# Antibody substitutions against GTP cyclohydrolase 1 feedback regulatory protein

The target is an animal protein that regulates the first enzyme of tetrahydrobiopterin synthesis. The binder is an antibody Fv, numbered sequentially along each chain.

Target: MPYILISTQIRLETGPTMVGDEYSDPSIMNYLGARKITVLGNNFSEYHVDEPPRLVLDKLDKIGYRVVSMTGVGQTLVWCLHKESSNTL

Starting binder: VH: EVQLVESGGGLVQPGGSLRLSCAASGFTSDYYEYHWVRQAPGKGLEWVASISPFADMESYADSVKGRFTISADTSKNTAYLQMNSLRAEDTAVYYCARLEFGYGEDNNIGQNMYWGQGTLVTVSS VL: DIQMTQSPSSLSASVGDRVTITCRASQSIDFLLAWYQQKPGKAPKLLIYSASNLASGVPSRFSGSRSGTDFTLTISSLQPEDFATYYCQQHFLGTRTFGQGTKVEIK

Backbone model:
């Protein structure tokens, strides 16, 4: 739950950026201004924004997320972000 | 039947403190936020603070930053607003609201909002 | 901060009239705008979320639209129960700002 993946199809200047899936927290999706898109007829749903990944990263940074890893798979760039829990021991 | 009940309002002197509570009952959704919205007598609505407990997000209006703290105890289904360093301009009816997220139609996140009855806070010498 | 300028501040209308209320954001807020109705002595009621989506139980005579930073609430045929004060609210970047309100009165 503390991890978020965002991805784009190697178009860093415009988006869209994928920001969530069916398990994403809708408070965070609402904060990002995400819209739900059903990819297939089998209830695959993704959350997308019409913004480049840099703007999405800035928004996630504001609420405490940090990029921990980035990779490319085919023509898709993926960022993994983590927010450290405010939980205390 | 869902219900929100605010409590903790009253008369307090400038510089004083109050803690408002918002007890929620009958809700079954796991995806929600609490909001505090205030309305000074004869004036419009002013958003004060919000908390998304599971997303670990909270935010405040500039007019209350550093003085007010929103919190939630999810095990008690209760939200709180701790108000410190109160000023005359904080005099208002304070509403608790619970924004619930659903799987909405089309390409938007479904939203339903539930409100308490309001509790009056008067800051006066 | 994002300013929400609502117009008009008040209007008088008759039952059956088409009523339009405008809210302008001082910067882009995407579609992140809601409309609320409030009657005297009552808590507000959410009418429209995400600029154009009707909240549960809201009559279809209410509609919302967006053109850039301009947002419009329309009541296609005003009913007696619609005399109230209406507020827009933005929620861009986690803060929320209400417009100053529009009072709709019986003519």

The target's site centers on a helix running from Pro26 to Leu32, with Lys59 to Ile63 on another helix and Arg35 and Lys36 on a strand. Each step alters the incumbent, the best design so far, and is compared with it. All structures and outcomes here are computed, and none comes from an experiment.

## Step 1: heavy Glu33Pro, heavy Gln111Tyr, light His91Phe

What happens when three polar CDR residues become more hydrophobic?

Prediction: A large loss. In the incumbent, heavy Glu33 hydrogen-bonds to target Ser27, while heavy Gln111 hydrogen-bonds to target Asn30 and light His91 rests against it. The variant has no reliable pose. Disturbing both partners of Asn30 may be costly, but no substitution is isolated.

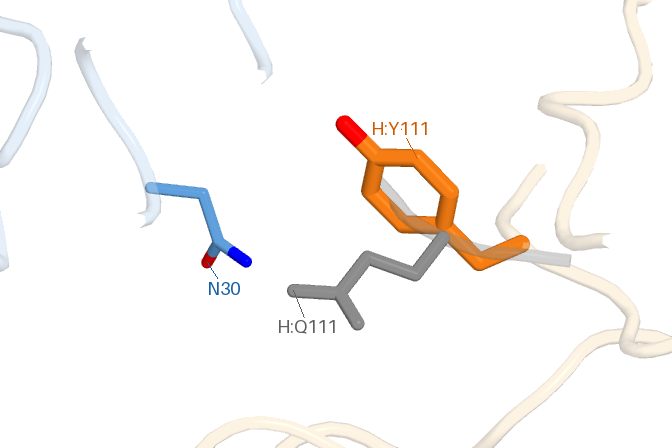
Heavy Gln111Tyr by target Asn30, overlaid on the earlier pose, with the old side chain gray, the new orange and target residues blue. Throughout, dashed lines are the polar contacts of just the one model drawn; some don't hold up in repeat predictions, and the text doesn't count them.

## Step 2: heavy Tyr32Arg, Phe101Leu, Gln111Ala

How do one new charge in CDR-H1 and two smaller CDR-H3 side chains fare?

Prediction: The variant comes out far behind. Heavy Tyr32 only grazes target Ser27, whereas heavy Phe101 covers target Pro26, Ser27 and Asn30. Alanine cannot supply the hydrogen bond of heavy Gln111, a possible reason why no dependable pose emerges.

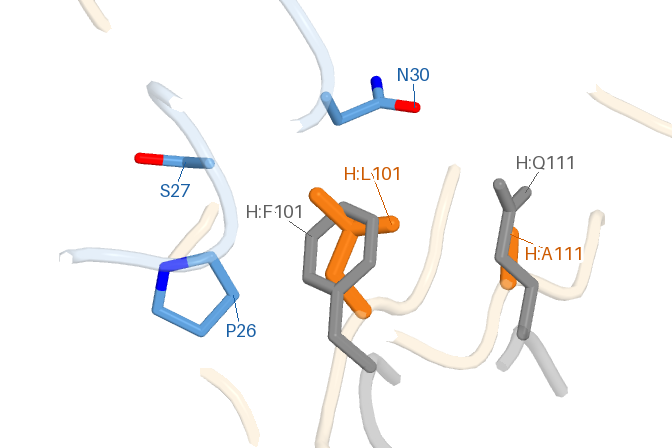
Heavy Phe101Leu and Gln111Ala with target Pro26, Ser27 and Asn30.

## Step 3: heavy Met57Asn, light Gly94Ile

What follows from an amide in CDR-H2 and a branched side chain in CDR-L3?

Prediction: The pair is predicted to destabilize the complex greatly. Heavy Met57 lies on target Ser27, Ile28, Tyr31 and Ile63, a mostly hydrophobic patch that probably suits asparagine poorly. Light Gly94 brushes target Tyr31, and isoleucine might crowd it. The variant's placement is uncertain.

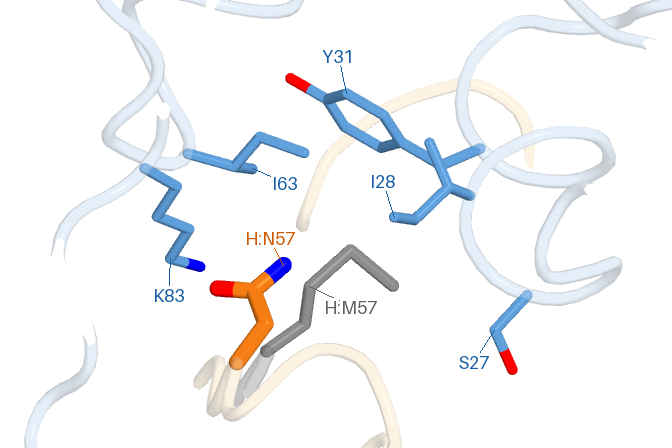
Heavy Met57Asn, overlaid on the earlier pose, near target Ile28, Tyr31 and Ile63.

## Step 4: light Leu32Gln, Leu93Gly

What does replacing leucines in CDR-L1 and CDR-L3 do?

Prediction: A gain, and both substitutions are carried forward. Light Gln32 keeps leucine's contact with target Gly33 and adds hydrogen bonds to target Lys59 and the Tyr31 backbone. Light Gly93 trades packing against target Lys59 for a backbone hydrogen bond to Lys62. Polar partners seem to suit this lysine-bearing edge, even though heavy Glu33 loses its bond to target Ser27.

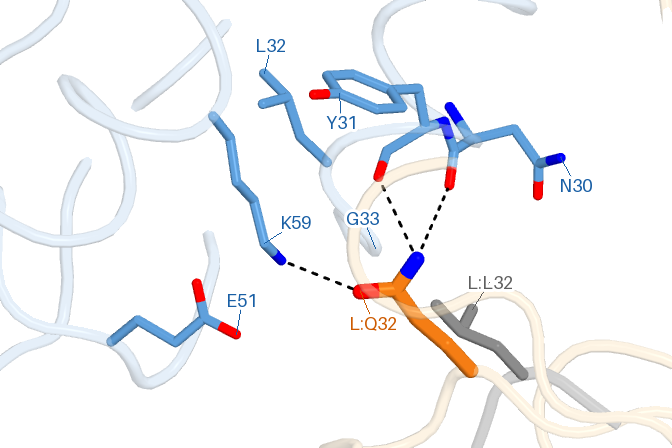
Light Leu32Gln with target Tyr31, Gly33 and Lys59.

## Step 5: heavy Ser52Pro, light Gly93Leu

What if CDR-H2 takes a proline and CDR-L3 regains its leucine?

Prediction: This is expected to be a much weaker binder, with no trustworthy pose. Proline removes the hydroxyl that bonds to target Ser27, and leucine may disturb the backbone bond to target Lys62. The starting design accommodates light Leu93, so suspicion leans toward the proline.

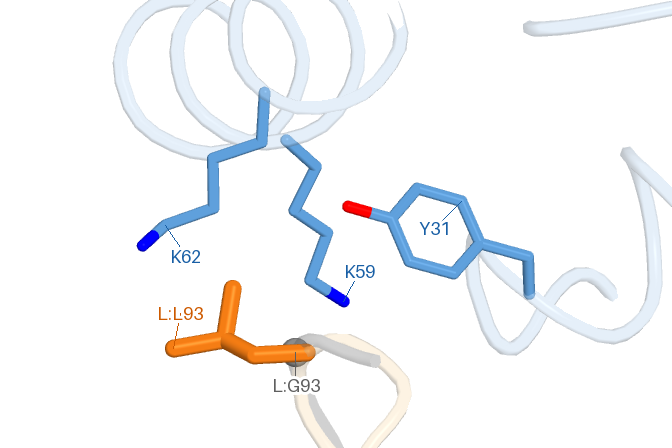
Light Gly93Leu with target Tyr31, Lys59 and Lys62.

## Step 6: heavy Ala55Leu, Phe101Leu

How does leucine do in both CDR-H2 and CDR-H3?

Prediction: Essentially no change, so the incumbent stays. Heavy Leu55 extends alanine's contact with target Ile28 to Ser27 and Tyr31, and heavy Leu101 touches the same residues as phenylalanine. Heavy Ser52 and Asp56 lose their bonds to target Ser27 and Lys83, perhaps cancelling the added packing.

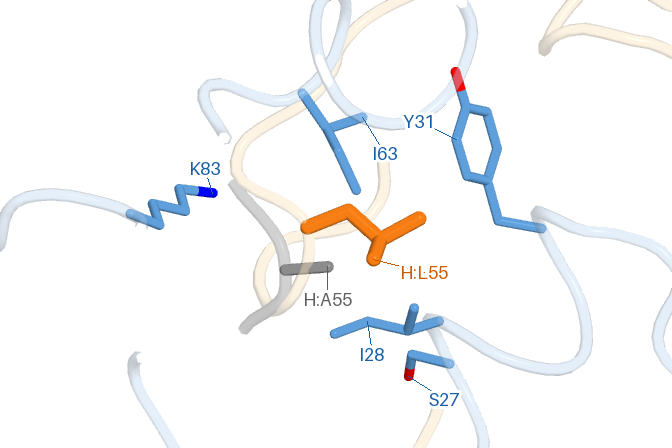
Heavy Ala55Leu near target Ser27, Ile28 and Tyr31, with the old binder overlaid on the new pose.

## Step 7: heavy Tyr31Thr, Met57Ile, Phe101Arg

What comes of one substitution in each heavy CDR?

Prediction: The effect is strongly negative. Heavy Tyr31 and Phe101 both lean on target Pro26, which threonine and arginine may cover less well. Isoleucine stays hydrophobic but branches nearer the backbone than methionine. Without a credible pose, the cause remains open.

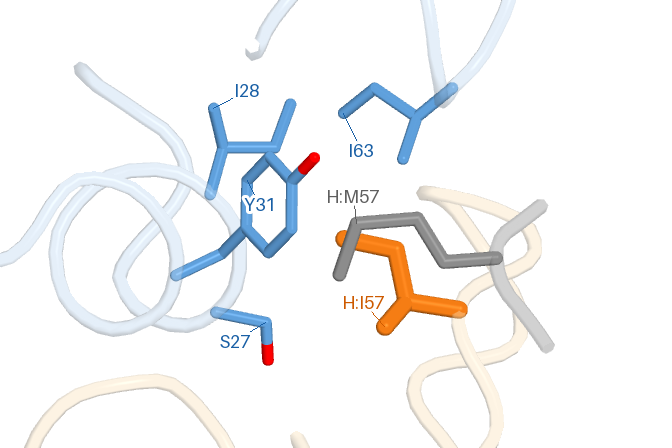
Heavy Met57Ile with target Ser27, Ile28, Tyr31 and Ile63.

## Step 8: heavy Met57Leu, heavy Asn107Gly, light Asp30Gly

Where do a CDR-H2 leucine and glycines in CDR-H3 and CDR-L1 leave the design?

Prediction: It comes out behind. Heavy Leu57 retains only target Ile63 from methionine's patch, and heavy Ala55 leaves target Ile28. Heavy Gly107 preserves the backbone bond to target Lys36. Removing light Asp30 should ease repulsion from target Asp50 and Glu51, but the rearranged CDR-H2 contacts may outweigh that.

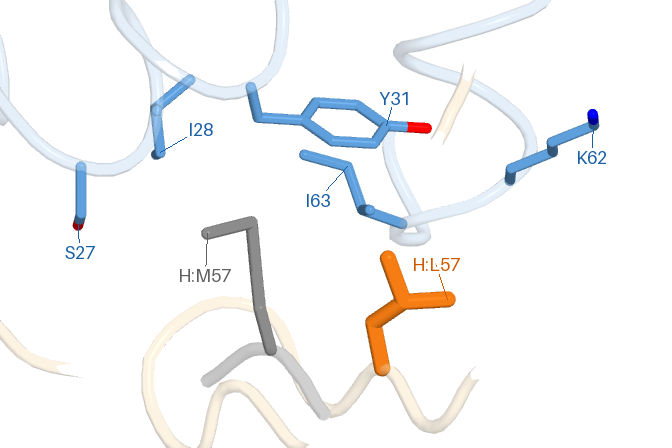
Heavy Met57Leu with target Ile28, Tyr31 and Ile63.

## Step 9: heavy Glu105Asp, light Gln32His, light Gly94Arg

What about a shorter CDR-H3 acid alongside two bulkier light-chain residues?

Prediction: A large loss, leaving the pose unresolved. Heavy Glu105 has no lasting target contact. Histidine may fail to reproduce the two hydrogen bonds of light Gln32, and arginine adds bulk and charge beside target Tyr31.

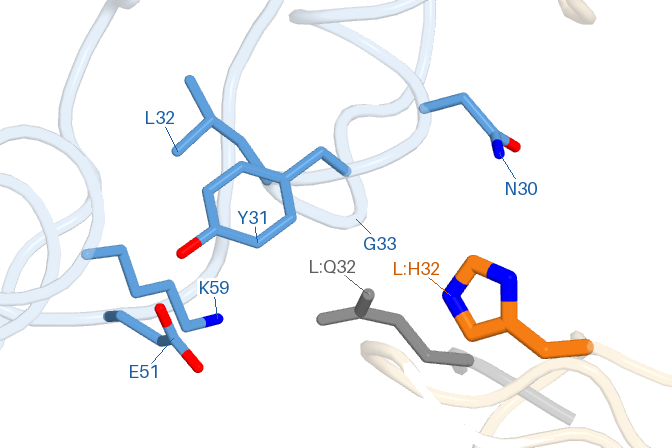
Light Gln32His with target Tyr31, Gly33 and Lys59.

## Step 10: heavy Phe101Ser, Tyr103Val, Asn107Glu

How does CDR-H3 respond to exchanging two rings and an amide?

Prediction: The set is predicted to destabilize the complex. Heavy Ser101 keeps target Pro26 but loses Ser27 and Asn30, suggesting that size matters here. Heavy Val103, like the tyrosine, only skims the target. Heavy Glu107 retains the bond to target Lys36, which uses backbone atoms alone.

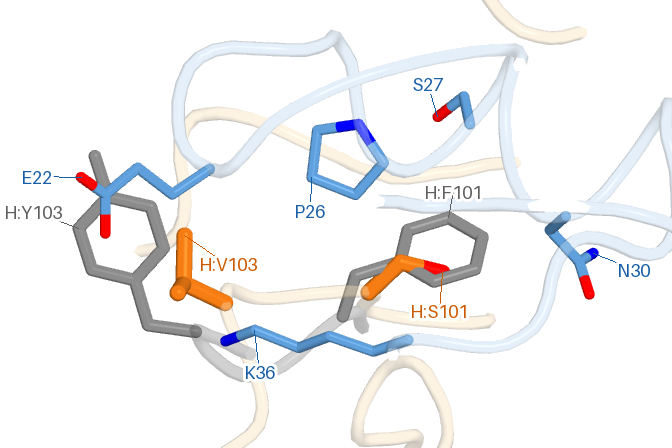
Heavy Phe101Ser and Tyr103Val with target Glu22, Pro26, Ser27, Asn30 and Lys36.

## Step 11: heavy Gly104Ile, light Gln32Tyr

What do larger side chains bring to CDR-H3 and CDR-L1?

Prediction: A far weaker binder is expected, and no clear pose forms. The backbone of heavy Gly104 bonds to target Lys36, an arrangement isoleucine could strain. Tyrosine may be too large for the spot where light Gln32 meets target Gly33 and Lys59.

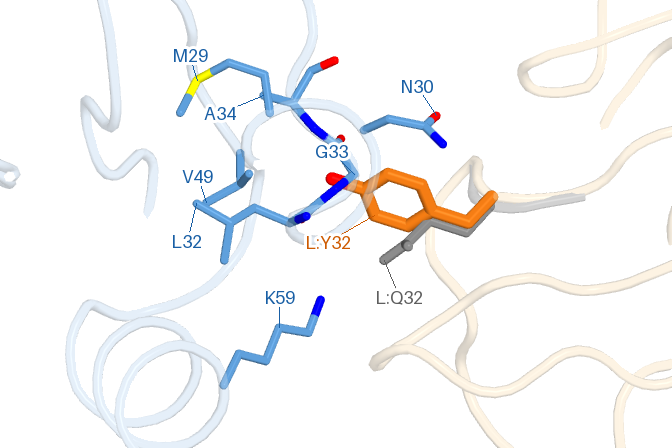
Light Gln32Tyr, overlaid on the earlier pose, near target Gly33 and Lys59.

## Step 12: heavy Ser52Pro, heavy Asp56Glu, light Phe92Arg

What results from changing CDR-H2 twice and putting arginine in CDR-L3?

Prediction: The effect is negative. The binder shifts, and none of the new residues holds a stable contact. Heavy positions 52 and 56 let go of target Ser27 and Lys83, and light 92 leaves target Glu51 and Lys59. Arginine could in principle pair with Glu51, but nearby Lys59 may discourage it.

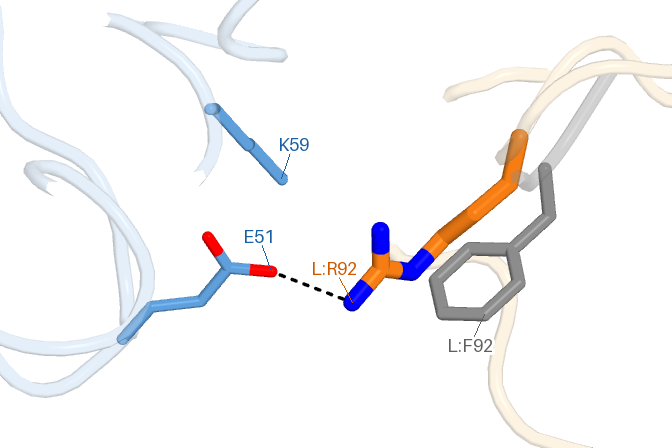
Light Phe92Arg near target Glu51 and Lys59, with the old binder overlaid on the new pose.

## Step 13: heavy Met57Leu, heavy Phe101Tyr, light His91Ser

How does a CDR-H2 leucine combine with hydroxyls in CDR-H3 and CDR-L3?

Prediction: The design falls far behind. Heavy Tyr101 keeps its packing and adds a hydrogen bond to target Asn30, but light Ser91 loses histidine's contact there. Heavy Leu57 again reaches only target Ile63, and light Gln32 loses its bond to target Tyr31. These losses apparently outweigh the new bond.

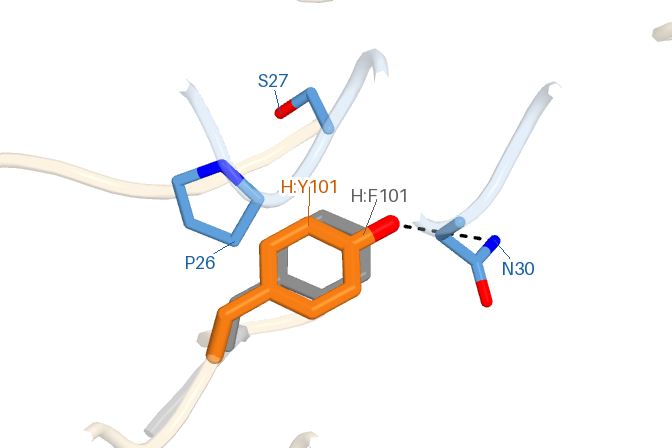
Heavy Phe101Tyr with target Pro26, Ser27 and Asn30.

## Step 14: light Phe31Tyr, Ser52Asp, Phe92Tyr

What do two hydroxyls and an acid do across the light CDRs?

Prediction: The effect is positive, and all three join the incumbent. Light Asp52 forms a salt bridge with target Arg35, where serine had no steady contact. Light Tyr31 still rests on Arg35, and light Ser50 now hydrogen-bonds to it. Light Tyr92 keeps its packing on target Glu51 and Lys59 and adds a hydrogen bond to Glu51. Matching these charges while preserving the rings probably helps.

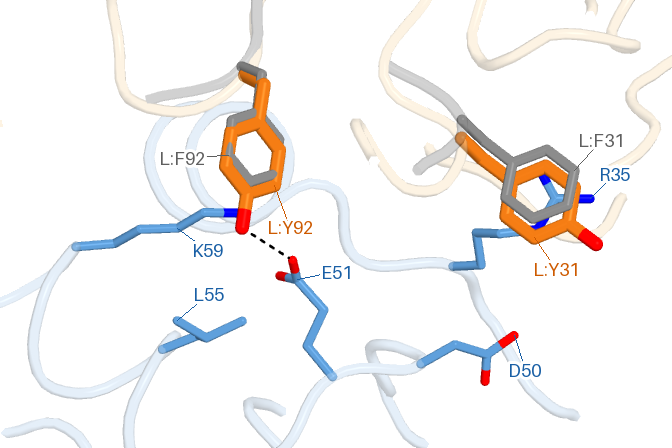
Light Phe92Tyr and Phe31Tyr with target Arg35, Glu51 and Lys59.

## Step 15: heavy Ala55Ile, Met57Leu, Asn107Gly

How do two branched CDR-H2 residues work with a CDR-H3 glycine?

Prediction: A gain, and all three are kept. Heavy Ile55 expands from target Ile28 onto Ser27, Tyr31 and Ile63, while heavy Leu57 settles on target Tyr31, Lys62 and Ile63. Isoleucine may fill the space leucine leaves uncovered in steps 8 and 13. The backbone bond of heavy 107 moves from target Lys36 to Tyr47, heavy Asp106 bonds to Lys36, and heavy Tyr103 now lies against target Ser24 and Tyr47.

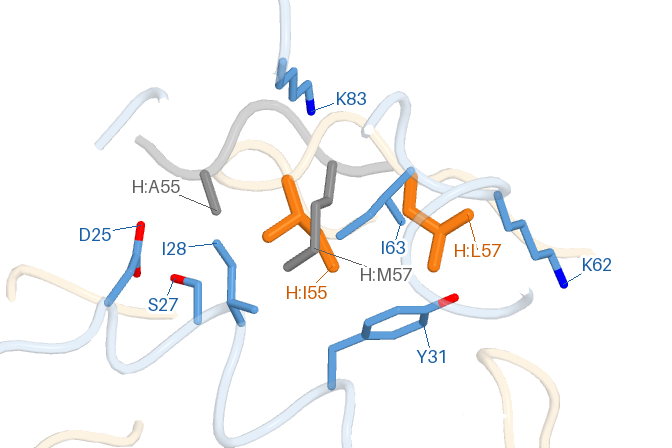
Heavy Ala55Ile and Met57Leu with target Ile28, Tyr31, Lys62 and Ile63.

## The resulting design

The best design combines steps 4, 14 and 15. It is expected to be a much stronger binder than the start, and its interface is modelled with confidence.

Sequence: VH: EVQLVESGGGLVQPGGSLRLSCAASGFTSDYYEYHWVRQAPGKGLEWVASISPFIDLESYADSVKGRFTISADTSKNTAYLQMNSLRAEDTAVYYCARLEFGYGEDGNIGQNMYWGQGTLVTVSS VL: DIQMTQSPSSLSASVGDRVTITCRASQSIDYQLAWYQQKPGKAPKLLIYSADNLASGVPSRFSGSRSGTDFTLTISSLQPEDFATYYCQQHYGGTRTFGQGTKVEIK

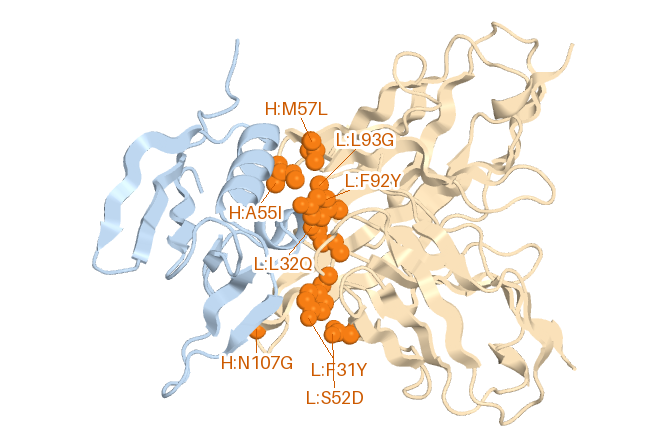
The whole final complex, with the target pale blue, the binder pale orange and side chains that differ from the start as orange spheres.

## What does this target want from a binder?

The predictions favor hydrophobic side chains at heavy 55 and 57 that together cover target Ile28, Tyr31 and Ile63. They also favor a sizeable hydrophobic residue at heavy 101 over target Pro26, Ser27 and Asn30, with heavy Gln111 hydrogen-bonding to Asn30. CDR-H3 meets target Lys36 and Tyr47 partly through its backbone.

On the light chain, they favor polar partners for the target's charges: Gln32 for Lys59, Asp52 for Arg35, Tyr92 for Glu51 and the Gly93 backbone for Lys62.

Combinations to avoid include those with proline at heavy 52, rings at light 32, bulk at light 94, or replacements of heavy Gln111 or light His91. Because substitutions always come in groups, these preferences are inferences, and heavy Leu57 shows how one residue can appear in both predicted losses and a predicted gain.